Scientist: The target is a YtkA-like protein from Bacillaceae.

Target sequence: MFTVKIHEEGAGDLEAETFDVRYQANVVFKEKTLAYSNQTGRYEISLKEDSGEEILVTKVGLGW

Starting binder sequence: SLSGLSSGERRRIIRNRLRLALRLLRQQLREAQRDLEEHLRDVRRRAREAGGGSEEIQERAEEAIRQARAIHREHNRSLESHIQAVLRALQ

Predicted structure:
């Protein structure tokens, strides 16, 4: 299982979604990166496997 | 942080971030096709390894291929929409 999570610094976790298929999780991660890039806050977007391993992490948003 | 900057400095930073976003979006468009092709090869390989003569296995593989192509099409539409939004913001 693969989880895409959006965390806003200072506000907490905004979204989390879990997928069976890594390909779909990768696509959603990229789409969330785009969706939050023009928002005013400080966001951290991650893709994690159930093992706990972080596969992808990025910081986006105009507040950085 | 944008706080403590003049409005001119804030506008310049925002435009530079938009230009970077545009570059990354165009790169993602190019990569999306390669990512799809790699995934489809993997689906087909796994179907062959699982006994590719089975009708049930072939049906599952075909469904997975249709799903991946639908995800890809929607992703491309989203990328194109974001590119147009960034271009409008840079005008």
């Amino acid at each position: 299982m693969f989880t895409v999570k959006i965390h806003e610094e200072g506000a907490g976790d905004l979204e989390a979604e879990t997928f069976d298929v890594r390909y779909q999780a990768n696509v959603v991660f990229k789409e969330k990166t785009l969706a939050y890039s023009n928002q005013t806050g400080r966001y951290e977007i991650s893709l994690k496997e159930d093992s706990g391993e972080e596969i992808l992490v990025t910081k986006v948003g105009l507040g950085w | 942080s944008l706080s403590g900057l003049s409005s001119g400095e804030r506008r310049r930073i925002i435009r530079n971030r938009l230009r970077l976003a545009l570059r990354l979006l165009r790169q993602q468009l190019r990569e999306a096709q390669r990512d799809l092709e790699e995934h489809l090869r993997d689906v087909r390989r796994r179907a062959r390894e699982a006994g590719g003569g089975s009708e049930e296995i072939q049906e599952r593989a075909e469904e997975a291929i249709r799903q991946a192509r639908a995800i890809h099409r929607e992703h491309n539409r989203s990328l194109e929409s974001h590119i147009q939004a960034v271009l409008r913001a840079l005008q």

All structures and binding outcomes here are predictions from modelled interfaces, not measurements.

The first step is R17W. Arg17, in the binder's first helix, has no steady contact with the target. Is this edit bad news for binding?

Colleague: Yes, predicted binding is worse, so the starting sequence remains our working design. The variant has no reliable placement on the target, and the contacts don't explain why.

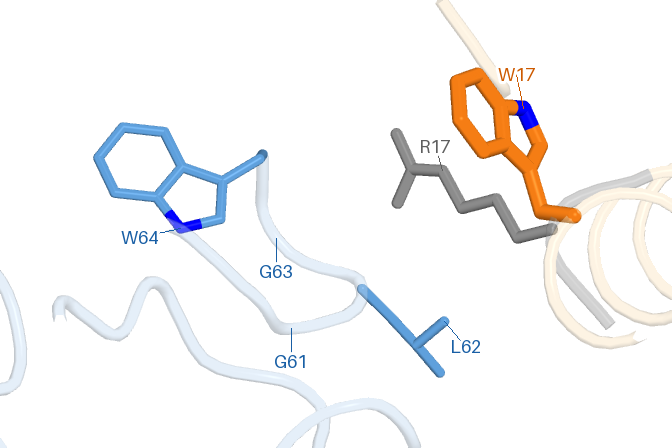
R17W is overlaid on the earlier pose near target Gly61, Leu62, Gly63 and Trp64, with the old side chain gray, the new one orange and target residues blue. In every panel, a dashed line is a polar contact in that particular model; the description keeps to bonds found in a majority of the models.

Scientist: Next, R17Y comes with H82M in the binder's second helix. Neither original residue touches the target consistently. Is it correct to say this variant outperforms the working design?

Colleague: No, it is predicted to underperform and is set aside. Its position on the target is uncertain. Both aromatic replacements of binder Arg17 fare badly, but here H82M could also be responsible.

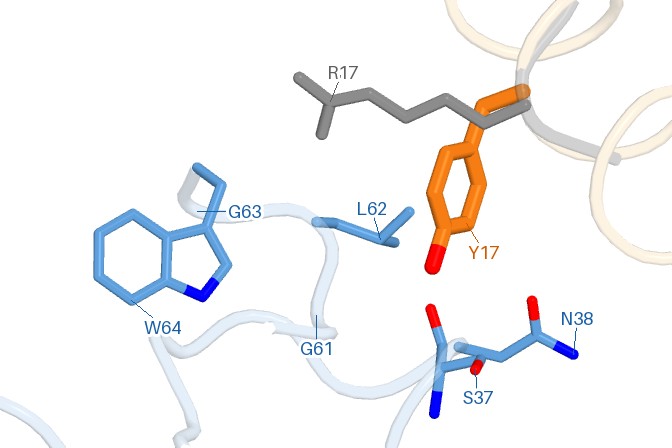
R17Y is overlaid on the earlier pose near target Ser37, Asn38 and Gly61 through Trp64.

Scientist: G53E changes a binder loop glycine with no stable target contact. Is it worth pursuing?

Colleague: No, it is expected to bind worse, and no convincing complex emerges. Glycine allows backbone angles that glutamate disfavors, so the edit may strain the turn between the helices.

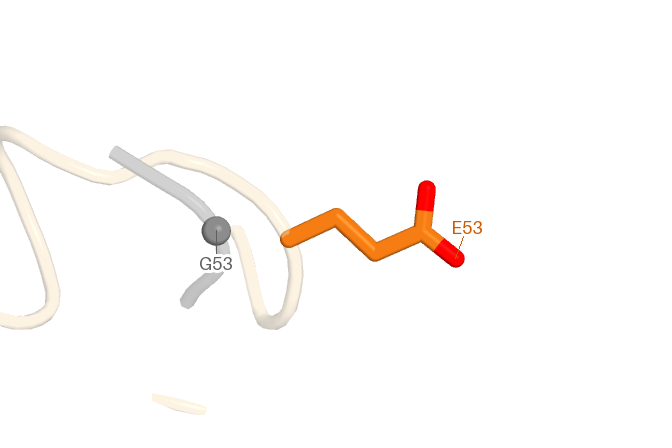
G53E is shown with no target residue close enough to draw.

Scientist: L2A shortens a leucine in the loop at the binder's beginning, also without a steady contact. Is that bad news?

Colleague: Neither good nor bad: predicted binding is about the same, and we keep the working design. Alanine makes no lasting contact either, suggesting this side chain matters little to the interface.

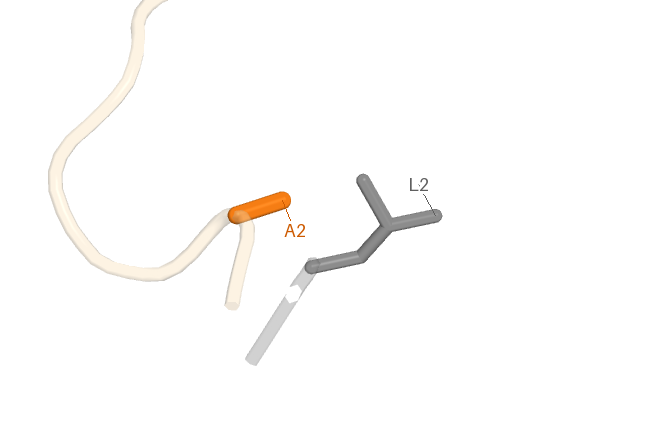
L2A is shown with the old binder overlaid on the new pose and no target residue nearby.

Scientist: Binder His75, in the second helix, rests against target Val27 and Glu31 and hydrogen-bonds to that glutamate. Does H75I outperform the working design?

Colleague: No, it falls far behind in the predictions, with no dependable binding arrangement. Isoleucine offers a nonpolar surface, but its side chain cannot hydrogen-bond. This site probably needs histidine's combination of a flat ring and polar nitrogens.

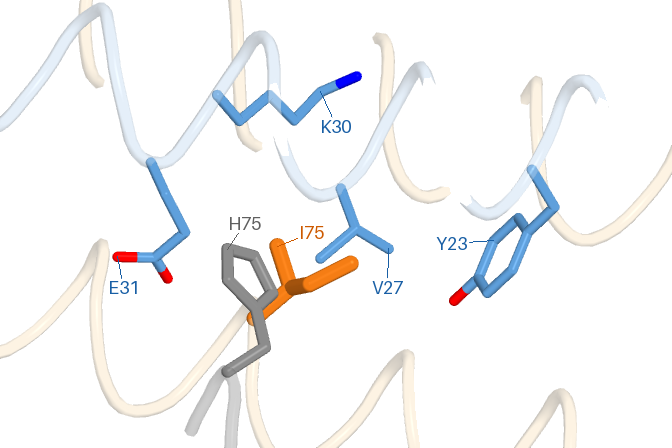
H75I is shown with target Tyr23, Val27, Lys30 and Glu31.

Scientist: Binder Leu25, in the first helix, lies against target Leu34. Is L25N worth pursuing?

Colleague: No, modelled binding is far worse, and the variant cannot be placed with confidence. Two leucines shield each other from water, and polar asparagine is probably a poor substitute in that pairing.

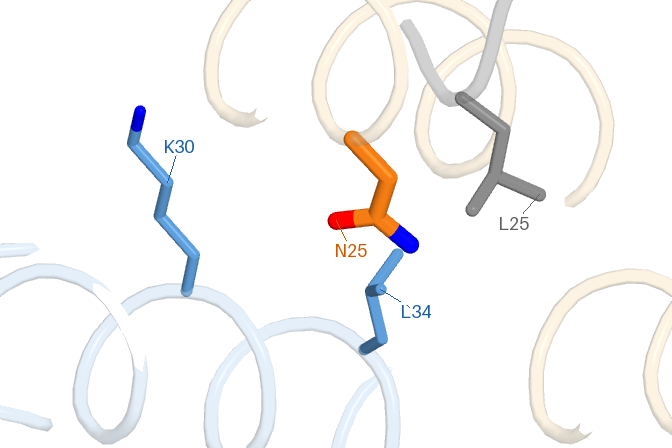
L25N is overlaid on the earlier pose beside target Lys30 and Leu34.

Scientist: E74K and L79V come together in the second helix. Binder Glu74 only grazes target Glu31, and binder Leu79 only grazes target Leu34. Is the pair bad news?

Colleague: Neither good nor bad. Predicted binding is about level, so neither edit is kept. Binder Lys74 has no steady contact, while binder Val79 settles against target Leu34 and binder His75 gains contact with target Lys30. The added contacts may be worth little, or the edits may offset each other.

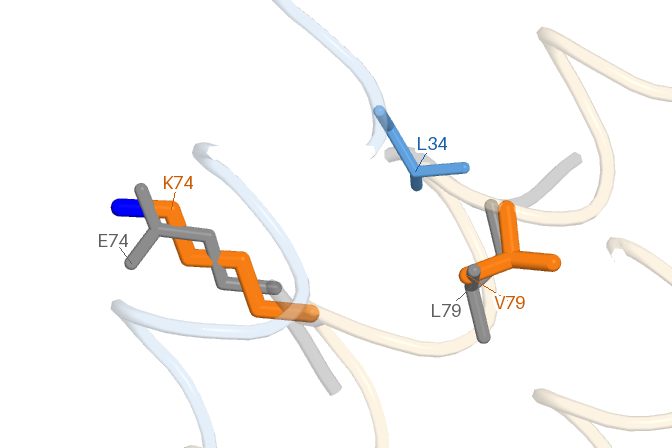
L79V and E74K are shown with target Leu34.

Scientist: Binder Asp35, in the first helix, forms a salt bridge with target Lys30. Binder Ser78, in the second, brushes target Glu31. Does D35Y with S78F outperform the working design?

Colleague: No, it is predicted to underperform by a wide margin, and its placement is unresolved. Tyrosine removes the negative charge facing the lysine, and phenylalanine may crowd the glutamate. Either could contribute.

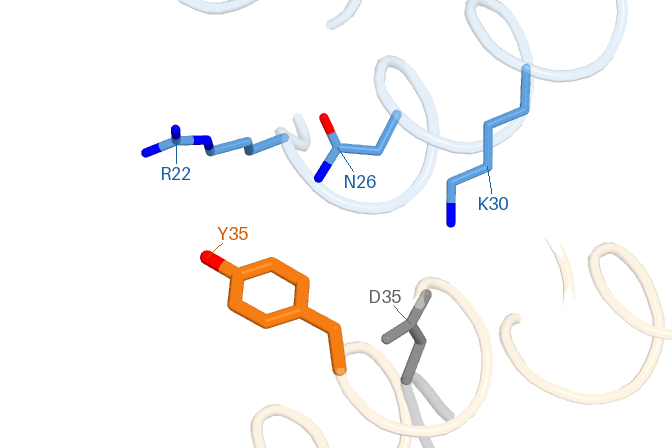
D35Y is overlaid on the earlier pose near target Arg22, Asn26 and Lys30.

Scientist: D35I alone replaces that same partner of target Lys30. Is it worth pursuing?

Colleague: No, it is expected to bind far worse, again without a trustworthy pose. As a single edit, it points more directly to the salt bridge, since isoleucine cannot balance the lysine's charge.

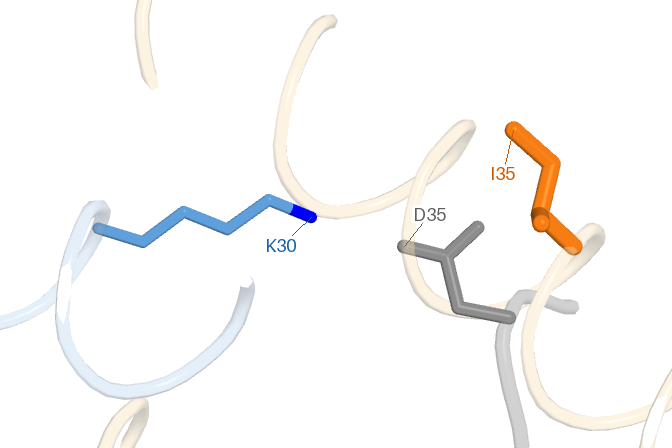
D35I is overlaid on the earlier pose beside target Lys30.

Scientist: Now R17L comes with L25V. Binder Arg17 lacks a steady contact, while binder Leu25 meets target Leu34. Is this bad news?

Colleague: Yes, predicted binding drops sharply, and no clear docking arrangement appears. Valine is nonpolar but shorter than leucine and less comfortable in a helix, so it may fit poorly. Its effect can't be separated from that of R17L.

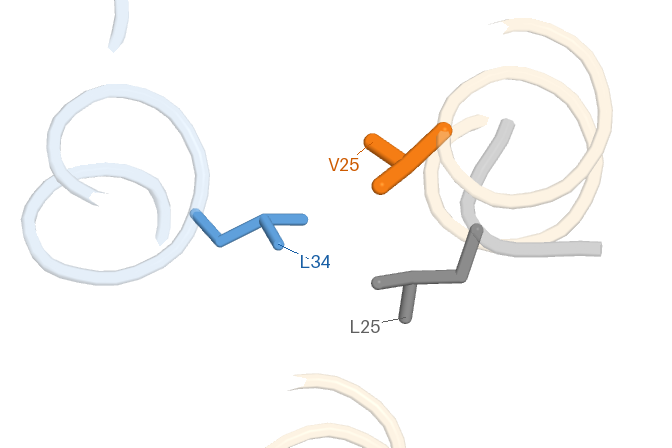
L25V is overlaid on the earlier pose beside target Leu34.

Scientist: Binder Ile71, in the second helix, nestles against target Tyr23, Gln24 and Val27. Is it correct that I71A outperforms the working design?

Colleague: No, its computed binding is far worse, with no reliable pose. Alanine's lone methyl group probably leaves most of that patch uncovered.

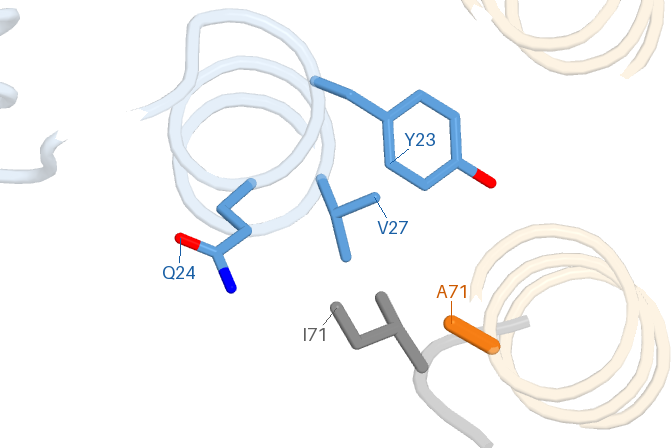
I71A is shown with target Tyr23, Gln24 and Val27.

Scientist: L79I changes the binder leucine that lightly touches target Leu34. Is it worth pursuing?

Colleague: Yes, it is predicted to bind far better and becomes the working design. Binder Ile79 still only skims target Leu34, but binder His75 gains contact with target Lys30, and binder Ser78 hydrogen-bonds to target Glu31. Branching nearer the backbone may adjust how the helix sits. The contacts don't fully explain the gain, though: the variant with similarly branched valine, alongside E74K, gains that lysine contact without improving.

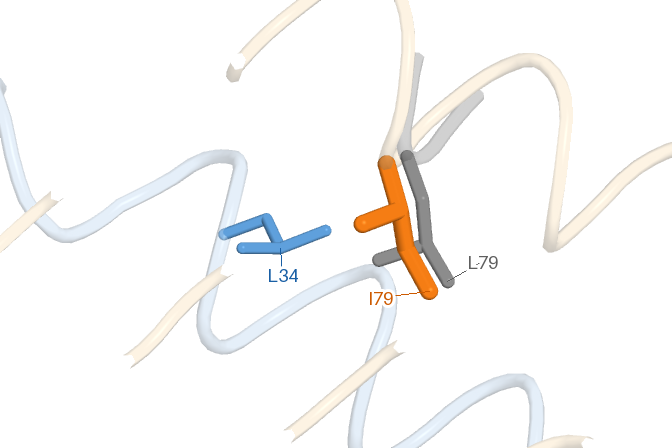
L79I is shown with target Leu34.

Scientist: Binder His72, in the second helix, makes only glancing contact with target Tyr23. Is H72L bad news for the new working design?

Colleague: Yes, predicted binding is far worse, and the complex is poorly defined. So slight a contact doesn't account for so large a loss.

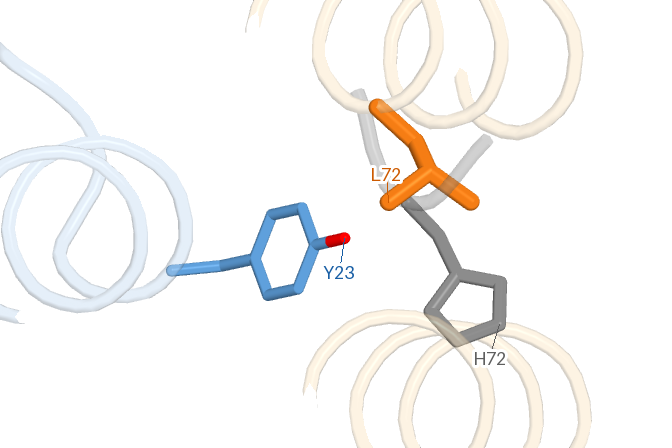
H72L is shown with target Tyr23.

Scientist: D35G and S78R replace the binder's salt bridge partner for target Lys30 and the serine now hydrogen-bonded to target Glu31. Does this pair outperform the working design?

Colleague: No, it is predicted to do far worse and has no credible placement. Arginine could in principle pair with the glutamate, but glycine gives up the salt bridge and tends to loosen helices. The loss fits the other replacements of binder Asp35, although S78R may share the blame.

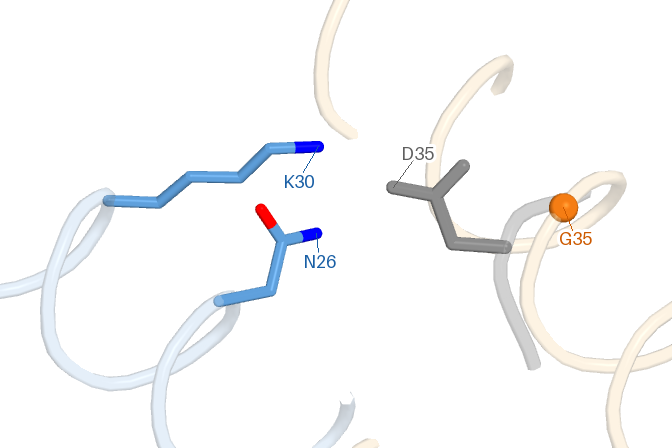
D35G is overlaid on the earlier pose near target Asn26 and Lys30.

Scientist: S78I alone replaces that serine, with its hydrogen bond to target Glu31. Is it worth pursuing?

Colleague: Yes, modelled binding improves, and S78I joins L79I in the working design. Binder Ile78 lies against target Glu31, while binder His75 loses its contact with target Lys30. Glutamate has a nonpolar stem beneath its charged tip, and covering that may be worth more than serine's hydrogen bond.

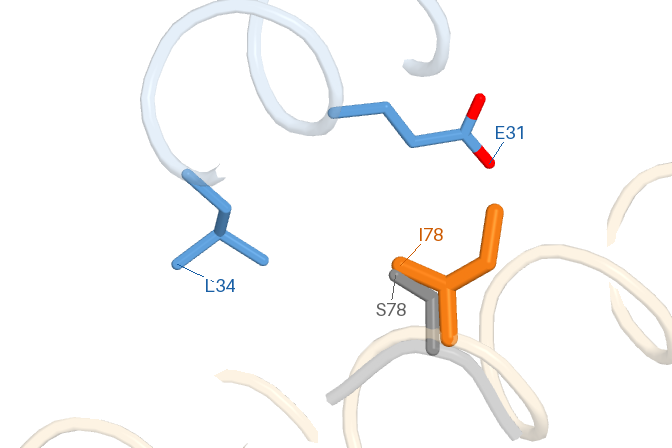
S78I is shown with target Glu31 and Leu34.

Scientist: I71L changes the binder isoleucine touching target Tyr23, Gln24 and Val27. Is that bad news?

Colleague: Yes, it is expected to bind worse, so isoleucine stays. Leucine still reaches target Tyr23 and Gln24 but loses target Val27. Taken with the alanine result, this suggests the site needs both bulk and a particular shape.

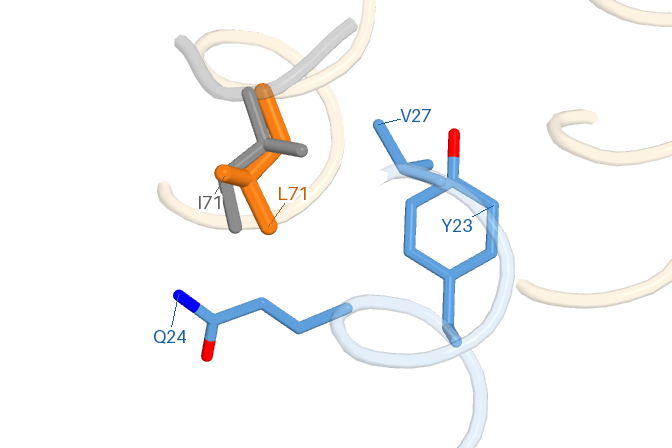
I71L is shown with target Tyr23, Gln24 and Val27.

Scientist: E74R and N76V both fall in the second helix. Binder Glu74 just brushes target Glu31, and binder Asn76 has no consistent contact. Does the pair outperform the working design?

Colleague: It does in the predictions, and both edits are carried forward. Binder Arg74 forms a salt bridge with target Glu31, while binder Val76 makes no steady contact. Turning charge repulsion into attraction is a plausible reason, but neither edit is tested alone. Positive charge may not suffice, since the earlier lysine, in a different background, forms no such bridge.

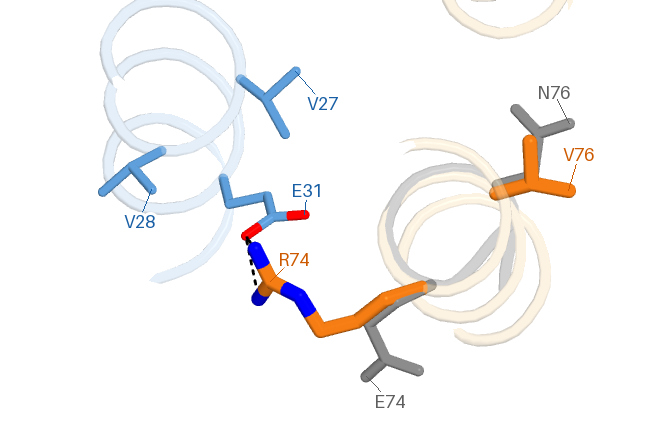
E74R and N76V are shown with target Val27, Val28 and Glu31.

Scientist: Binder Leu36, in the first helix, lightly touches target Tyr23 in the working design. Is L36P worth pursuing?

Colleague: No, predicted binding is far worse, with no settled pose. Proline lacks the backbone hydrogen that helical bonding needs, so it probably distorts the helix right beside binder Asp35.

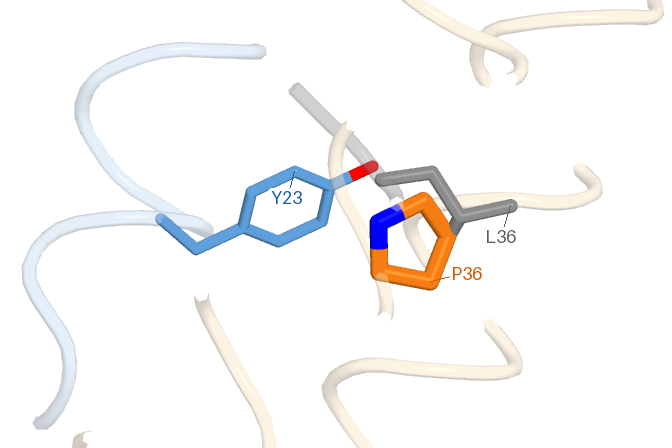
L36P is shown with target Tyr23.

Scientist: Which design ranks best overall?

Colleague: The one carrying E74R, N76V, S78I and L79I. It is predicted to bind far better than the start, with a confidently modelled interface.

Final binder sequence: SLSGLSSGERRRIIRNRLRLALRLLRQQLREAQRDLEEHLRDVRRRAREAGGGSEEIQERAEEAIRQARAIHRRHVRIIESHIQAVLRALQ

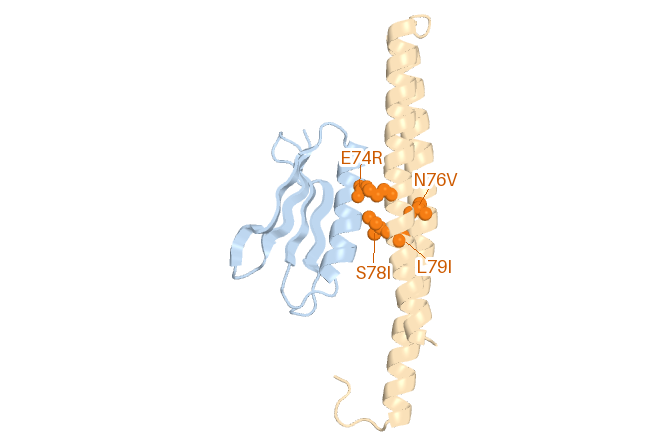
The whole final complex shows the target in pale blue and the binder in pale orange, with side chains that differ from the start as orange spheres.

Scientist: What does this target want from a binder?

Colleague: The predictions favor two binder helices covering the target's helical face from Tyr23 to Leu34. At one end, binder His39 and Ala68 meet target Tyr23, and binder Ile71 spans target Tyr23, Gln24 and Val27, where isoleucine beats leucine and alanine. At the other, binder His82 rests on target Leu34, with isoleucine favored nearby at binder position 79.

In between, they favor matched charges: binder Asp35 opposite target Lys30, and binder Arg74, seen only together with N76V, opposite target Glu31. That glutamate also takes a hydrogen bond from binder His75 and nonpolar cover from binder Ile78.

They disfavor removing the binder's charge at position 35, replacing its histidines at 72 or 75, making its Leu25 polar, or putting proline at helical position 36. Even binder Arg17 and Gly53 seem best retained, so lacking a contact doesn't make a residue free to change.